Substitutions in a minibinder against ribosomal protein uL18

The target was the archaeal large ribosomal subunit protein uL18, possibly a single domain of it.

Target sequence: MSRNKIYTVPFKRKIKGKTDYNKRLKYLKSGKVRIIIRSSKNSLLIQGVNFQEEGDKVLCSTKSSELKKMGWKYNLGNIPSAYLVGLYFGTKNKDKIKEAIIDLGLKSITKGDRLSAAIKGIADSGIKIPHSDSIFPKENKINGSIIVEYAKSLSSNKEEYEKQFSKYLKDNIKPENITEEFEKTKKTILDKK

Starting binder sequence: HSEAERDRMIFMQILDFVTTQVPEHLADEYRRDVLRYARENPDMTLQEAKDMAYAFLHEYLER

Folding the sequences together gives this model.
Amino acid sequence: MSRNKIYTVPFKRKIKGKTDYNKRLKYLKSGKVRIIIRSSKNSLLIQGVNFQEEGDKVLCSTKSSELKKMGWKYNLGNIPSAYLVGLYFGTKNKDKIKEAIIDLGLKSITKGDRLSAAIKGIADSGIKIPHSDSIFPKENKINGSIIVEYAKSLSSNKEEYEKQFSKYLKDNIKPENITEEFEKTKKTILDKK
Amino acid sequence: HSEAERDRMIFMQILDFVTTQVPEHLADEYRRDVLRYARENPDMTLQEAKDMAYAFLHEYLER
């Protein structure tokens, strides 16, 4: 059968791949710090890592939940929060990390505006990372003003407004205030060092 | 739909992202080099392919 008849050339792949892999692995170990961004449903984890032979050494780590301590009360899985956690990670660690490359996970690669917003937050903190500005979401997505505009557009449709924003309303939080709270949280982060 | 096809899709997503970290004038050459290497080494695991893409990135950042 074709699956059971896969001809493996272990010496070719093993020898060639191992040789080239080890040479290129040297570039990884001698290169820039890696900033790893892992996303889950309502969370981001950002870690600064040095690649080492015995295993990667974690230099620093920041989770989305730490934004609560900065006063953020809105969703931790949206684009504004992703930017803020990236900015917070970078501001906290720019003395340790002057430049880095971004490394995403294997099994949960997400090419959404959340990851791009986190990268922009890291870049805005002053850590030098190679990137194209074209990967970043528009400012109105990052600061949440697009959410404010959407909430206002539903002002004449109470049923849809309550359906869309039920989680915020349950907590007595107005979606119309998200941009104001974004800017306040951003200022709090930047004022910490 | 298959495991191999899923891994290829994930690798292409990784490669697309890593390419954004390459200087713009070198991005097409970088992508071609990585894809050529992957075709020449079809038995690489997803982790090996990712590590190779970052090894190429380091080379291109030093140009």

All structures and effects described here came from calculation, not from experiment.

The first step made Q21V and K50V in the starting binder, which served as the reference until a variant surpassed it. Gln21, in helix 1, hydrogen-bonded to the backbone of target Ile102 and lay against that residue and Pro130. Binder Lys50, in helix 3, formed a salt bridge with target Asp103 and touched Leu106. Predicted affinity fell sharply, and the variant could not be placed reliably. A valine side chain can make neither polar interaction, so either loss may have been responsible.

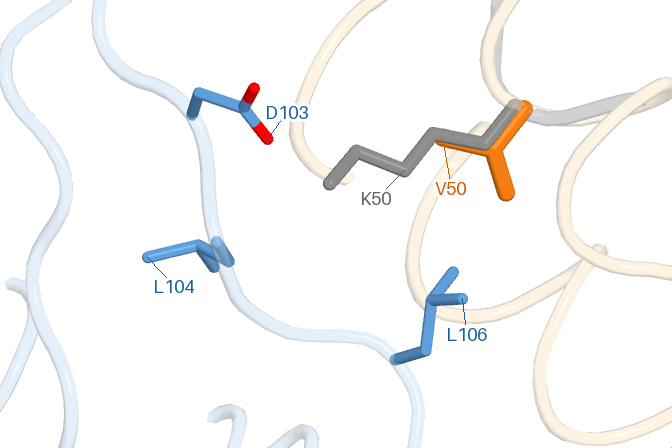
K50V near target Asp103, Leu104 and Leu106, with the variant laid onto the earlier pose, the old side chain gray, the new one orange and target residues blue. Here and below, any dashes link polar atoms that lie close in one sampled model; only those that persist from model to model count as bonds in the text.

Step 2 combined Q47R and L61V in helix 3, where Gln47 rested on target Leu106 and Leu61 on target Pro130. The calculation disfavored the pair and gave no dependable binding geometry. The shorter valine may have failed to reach the proline, although the added charge at position 47 could also have mattered.

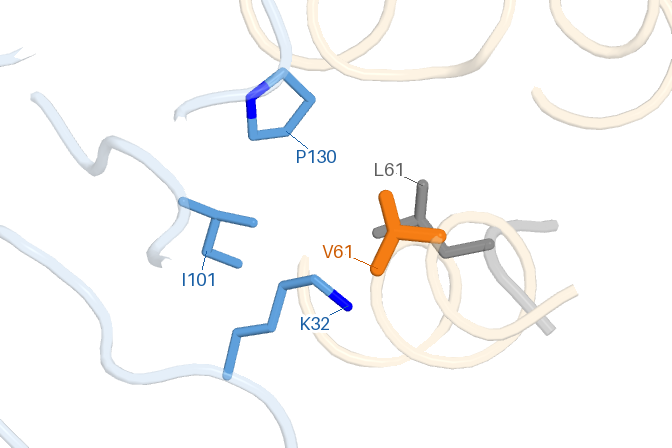
L61V with target Lys32, Ile101 and Pro130.

In step 3, Q21H replaced the glutamine bonded to the backbone of target Ile102, and D43G replaced a loop residue touching target Arg13. By the model, this variant was much less likely to bind, and its position was uncertain. Histidine can form hydrogen bonds, but its ring may not have reproduced the reach of the glutamine amide. Glycine may also have loosened the loop.

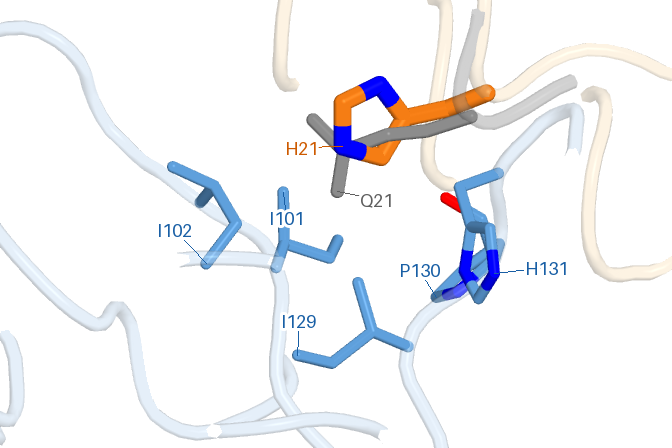
Q21H among target Ile101, Ile102, Pro130 and His131.

D51N and E59R followed in step 4. Binder Asp51 lay against target Leu28, and Glu59 against target Tyr27. The variant was inferior by the score and yielded no trustworthy contacts. Both substitutions made helix 3 more positive, which may have suited it poorly to a target surface bearing Arg24 and Lys29.

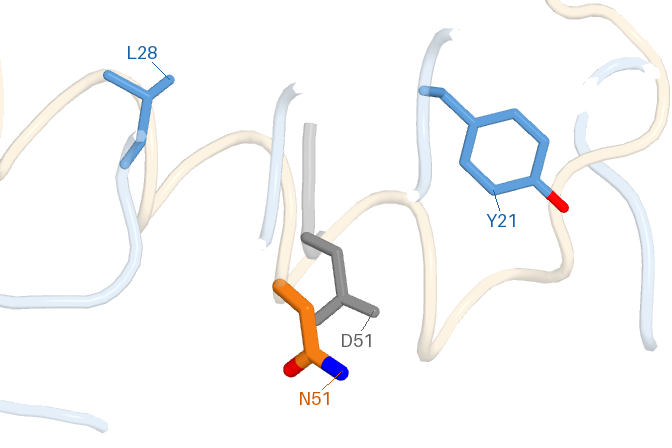
D51N beside target Tyr21 and Leu28.

Step 5 paired F17L with E48N. Binder Phe17 sat among target Ile102, Leu104 and Ile119, while Glu48 formed a salt bridge with target Arg13. Predicted affinity fell, and no clear arrangement of the complex emerged. Leucine would probably fill the hydrophobic patch less fully than a phenyl ring, and asparagine could not preserve the charge pair.

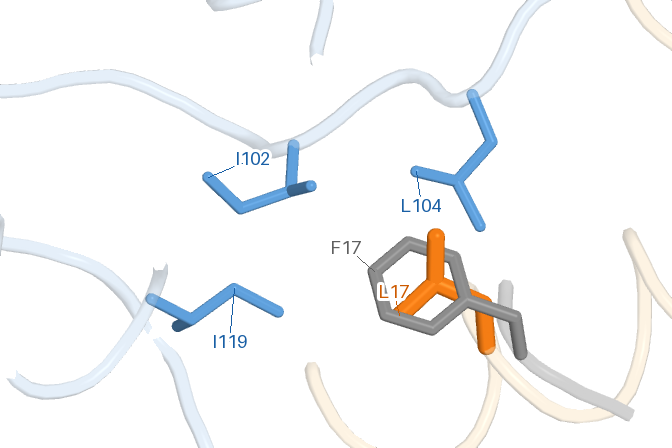
F17L with target Ile102, Leu104 and Ile119.

Step 6 tested D51H alone, at the aspartate next to target Leu28. The substitution was disfavored by the calculation, which left the docking unresolved. Like asparagine in step 4, histidine removed a negative charge, suggesting that an acidic residue was useful here in the starting design. No salt bridge had been seen to support that reading.

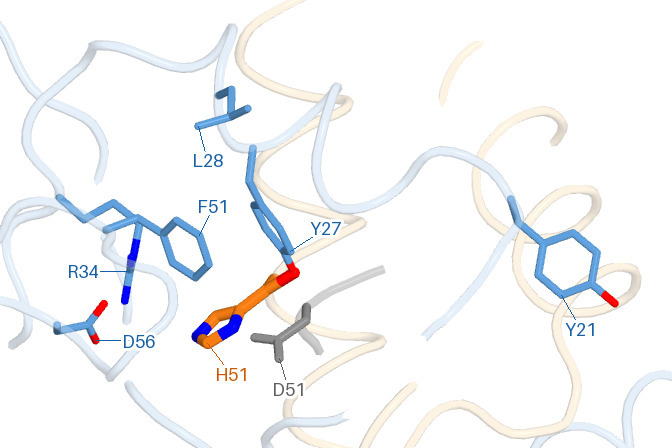
D51H with surrounding target residues, including Tyr21, Tyr27, Leu28 and Arg34.

Step 7 introduced Y37N and K50Y. Tyr37, in helix 2, only grazed target Gly17 and Asp20, whereas Lys50 engaged target Asp103 and Leu106. The modelled interface deteriorated, and the new side chains could not be located with confidence. A bulky, neutral tyrosine may have been a poor partner for Asp103, but its effect was not separated from that of Y37N.

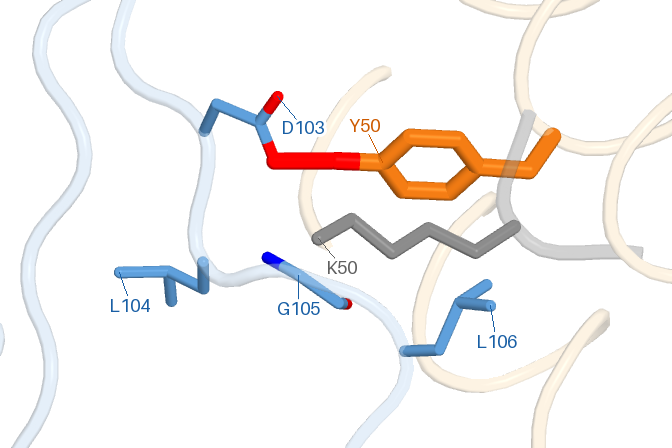
K50Y beside the target segment from Asp103 to Leu106.

In step 8 the substitutions were T20D and H58L. Binder Thr20 shared a backbone-to-backbone hydrogen bond with target Ser132 and touched Ile135, and binder His58 lay on target Tyr27 and Gly31. The result was inferior by the score. In a shifted pose, Asp20 kept the threonine's contacts, while Leu58 met target Tyr27, Lys32 and Ile101. Placing a carboxylate against nonpolar Ile135 may have been costly, or leucine may have fitted its site poorly.

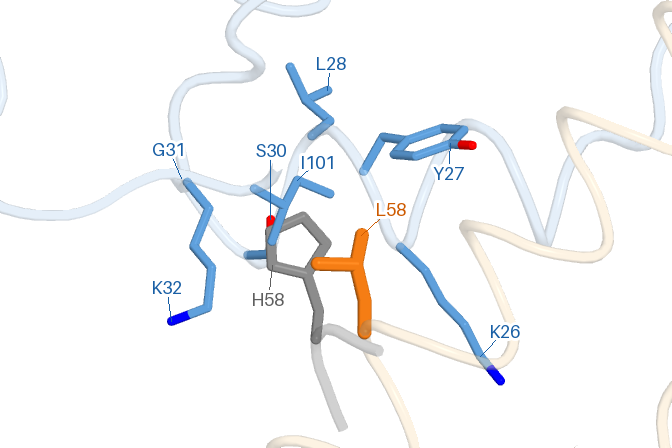
H58L with nearby target residues, including Tyr27, Gly31, Lys32 and Ile101.

Step 9 made D16G and M52Y at the margins of the interface, where Asp16 brushed target Lys111 and Met52 brushed target Arg24. The model rated binding less likely and did not settle on a pose. Such light contacts explained little. Glycine may have destabilized helix 1, or the tyrosine ring may have been hard to accommodate.

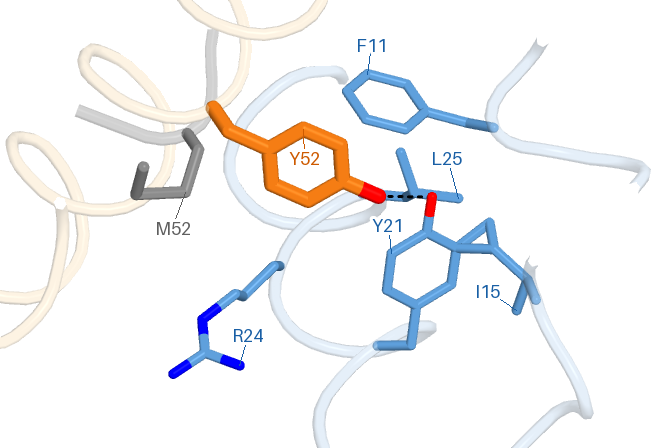
M52Y with target Phe11, Ile15, Tyr21, Arg24 and Leu25.

Q21K and E62K made up step 10. Gln21 held its hydrogen bond to the backbone of target Ile102, while Glu62 scarcely reached target Tyr27. Predicted affinity dropped steeply, with no reliable placement, and the starting design remained the reference. Valine, histidine and lysine at position 21 had each accompanied a large loss. This pointed to a need for the glutamine amide, although none was tested alone.

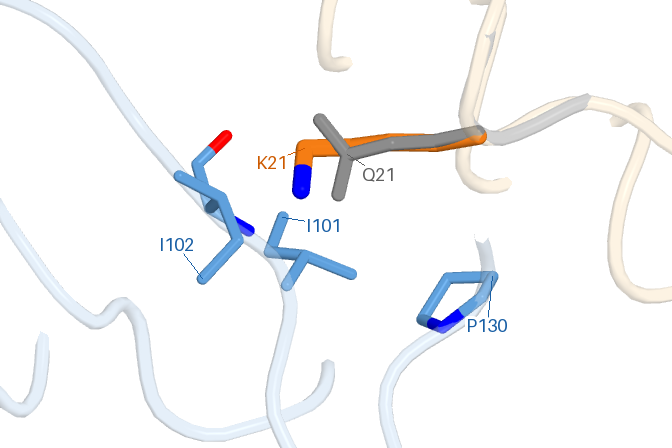
Q21K near target Ile101, Ile102 and Pro130, with the variant laid onto the earlier pose.

Step 11 made the single substitution H58I, at the histidine lying on target Tyr27 and Gly31. The modelled interface improved, and the variant became the reference. The binder shifted, and Ile58 nestled against target Leu28 and Ile101, aliphatic neighbors that probably suited it better than they did a polar ring. The contrast with leucine in step 8 could have reflected either side-chain shape or the accompanying T20D.

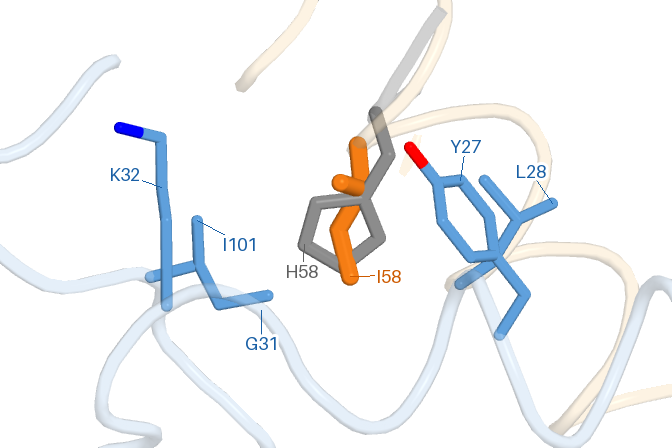
H58I among target Tyr27, Leu28, Gly31, Lys32 and Ile101.

Step 12 added F17N and E48L to this reference. Phe17 still contacted target Ile102, Leu104 and Ile119, but Glu48 now only skimmed target Tyr21. The calculation disfavored the pair, and it was not kept. Asn17 hydrogen-bonded to the backbone of target Gly105 and Lys107, and Leu48 leaned on target Tyr21. As the binder moved, it gained contacts through Ile10 and Tyr54, but Thr20 left target Ile135, and Leu46 and Lys50 left target Leu106. The new hydrogen bonds apparently did not repay the lost hydrophobic packing. Together with step 5, this suggested a preference for a large nonpolar ring at position 17.

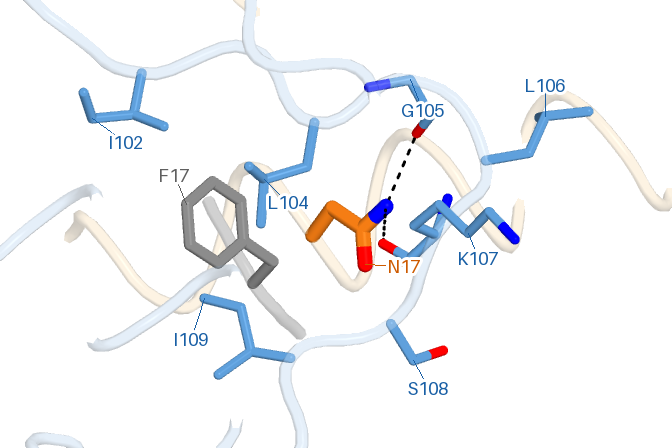
F17N with target Ile102 and the loop from Leu104 to Ile109.

Step 13 combined I10M and A55D. Ile10 made only glancing contact with target Leu106, as did Ala55 with target Leu25 and Leu28. Predicted affinity rose, and both substitutions entered the reference. Met10 remained marginal, whereas Asp55 lay against target Leu25 and formed a salt bridge with Lys29. In the adjusted pose, Ile58 also reached target Lys29 and Glu62 paired with target Lys32, while binder Met52, Phe56 and Leu61 parted from target Tyr21, Arg24 and Lys32, respectively. Better charge pairing was a plausible cause, though a contribution from I10M could not be excluded.

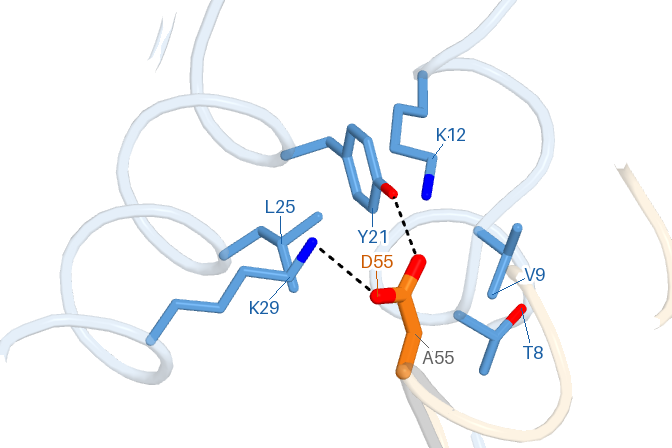
A55D near target residues including Tyr21, Leu25 and Lys29, with the old binder laid onto the new pose.

In step 14, L46M changed a residue resting on target Leu106, and E62S changed one that touched target Leu28 and formed the salt bridge with Lys32. The variant was superior by the score and became the reference. The pose shifted again, with Met46 still on Leu106 and Ser62 still on Leu28, the serine now also hydrogen-bonding to target Arg24. The salt bridge was thus dispensable in this combination. A small hydroxyl side chain may have seated the helix end better, or flexible methionine may have adapted better to Leu106.

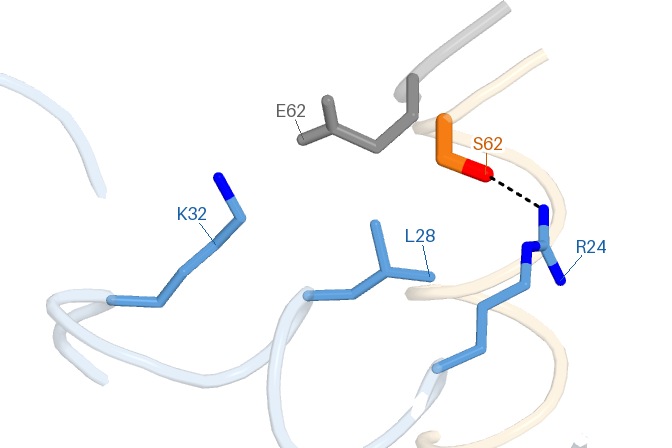
E62S with target Arg24, Leu28 and Lys32.

Step 15 brought K50H and Y54L. Lys50 paired with target Asp103 and lay along Gly105 and Leu106. Binder Tyr54 covered target Ile101, Ile102 and Asp103 and hydrogen-bonded to the Ile102 backbone. By the model the variant was more likely to bind, and both changes passed into the reference. His50 hydrogen-bonded to Asp103 and retained the loop contacts, while Leu54 touched only Asp103 in the altered pose. Histidine may have preserved a polar link that valine could not make and tyrosine could not position well. The contacts did not explain the gain itself, since position 54 lost interactions.

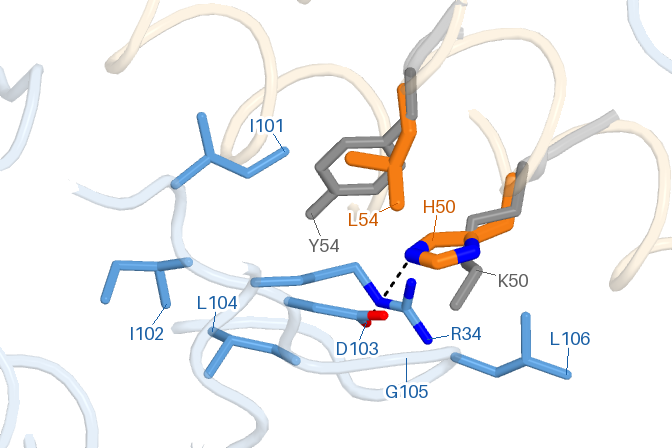
Y54L and K50H with target Arg34 and the segment from Ile101 to Leu106.

Step 16 tested N41H, at a binder loop residue with no persistent target contact. Predicted affinity was essentially unchanged, and the reference kept asparagine. Although the pose moved, His41 also found no lasting partner, which probably accounted for the neutral result.

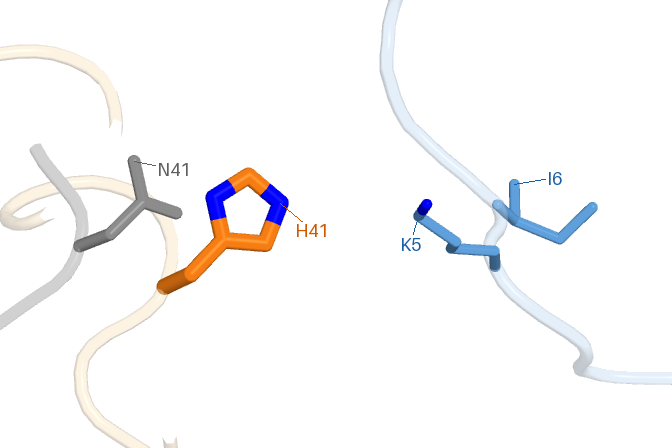
N41H with target Lys5 and Ile6.

Step 17 joined F56L with S62K. Phe56 by now rested on target Phe11, and Ser62 hydrogen-bonded to target Arg24 and touched Leu28. The modelled interface deteriorated greatly, so neither change was retained. Both new side chains lacked stable contacts. The binder shifted, bringing Leu54 onto target Ile101 but separating Ile58 from target Leu28 and breaking a salt bridge between Glu59 and target Arg24. Repulsion between the new lysine and Arg24 may have displaced the helix, and the loss of aromatic packing may have contributed.

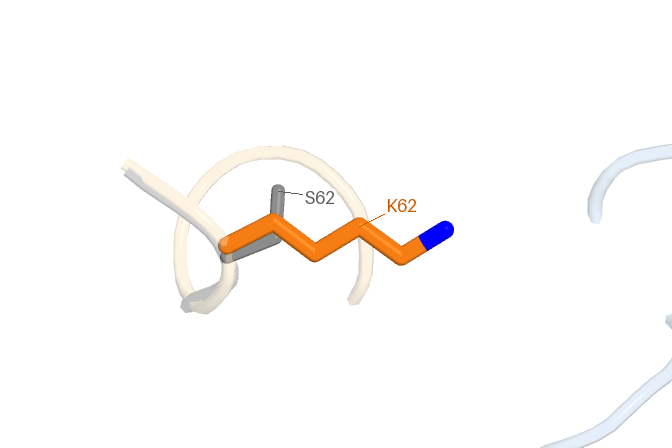
S62K with the old binder laid onto the new pose and no target residue close enough to be drawn.

The best design was therefore the product of step 15, carrying I10M, L46M, K50H, Y54L, A55D, H58I and E62S. It was far superior to the starting design by the score, and its interface was predicted with confidence.

Final binder sequence: HSEAERDRMMFMQILDFVTTQVPEHLADEYRRDVLRYARENPDMTMQEAHDMALDFLIEYLSR

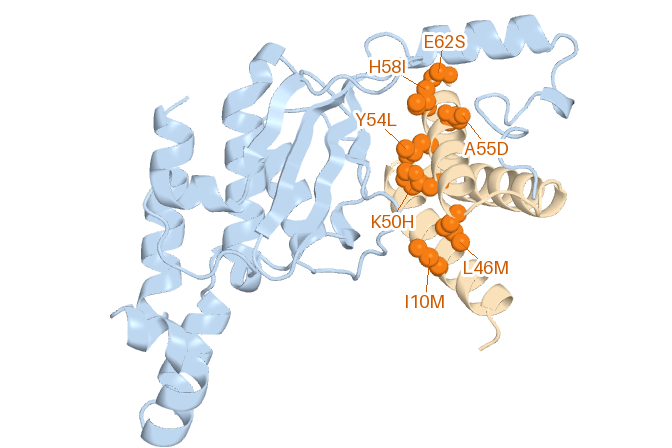
The final complex, with the target pale blue, the binder pale orange and side chains that differ from the start as orange spheres.

On binder helix 1, the predictions favored keeping a large aromatic residue at position 17, against target Ile102, Leu104, Ile109 and Ile119, and a glutamine at 21 to bond with the Ile102 backbone. Between them, Thr20 paired its backbone with target Ser132. Nonpolar binder residues at 10, 14 and 46 gathered around target Leu106.

On helix 3, the favored designs offered target Asp103 a hydrogen-bonding partner at position 50, with leucine sufficient alongside it at 54. They placed isoleucine at 58 against target Leu28 and Ile101, the only gain traced to a single substitution, and kept Phe56, Leu57 and Leu61 on target Phe11, Ile101 and Pro130, respectively. Acidic residues at 55 and 59 and a serine at 62 complemented target Lys29 and Arg24. Largely on the evidence of paired substitutions, the predictions argued against replacing binder Gln21, shrinking Phe17 or Phe56, or putting positive charge at 59 or 62, opposite the target's basic helix.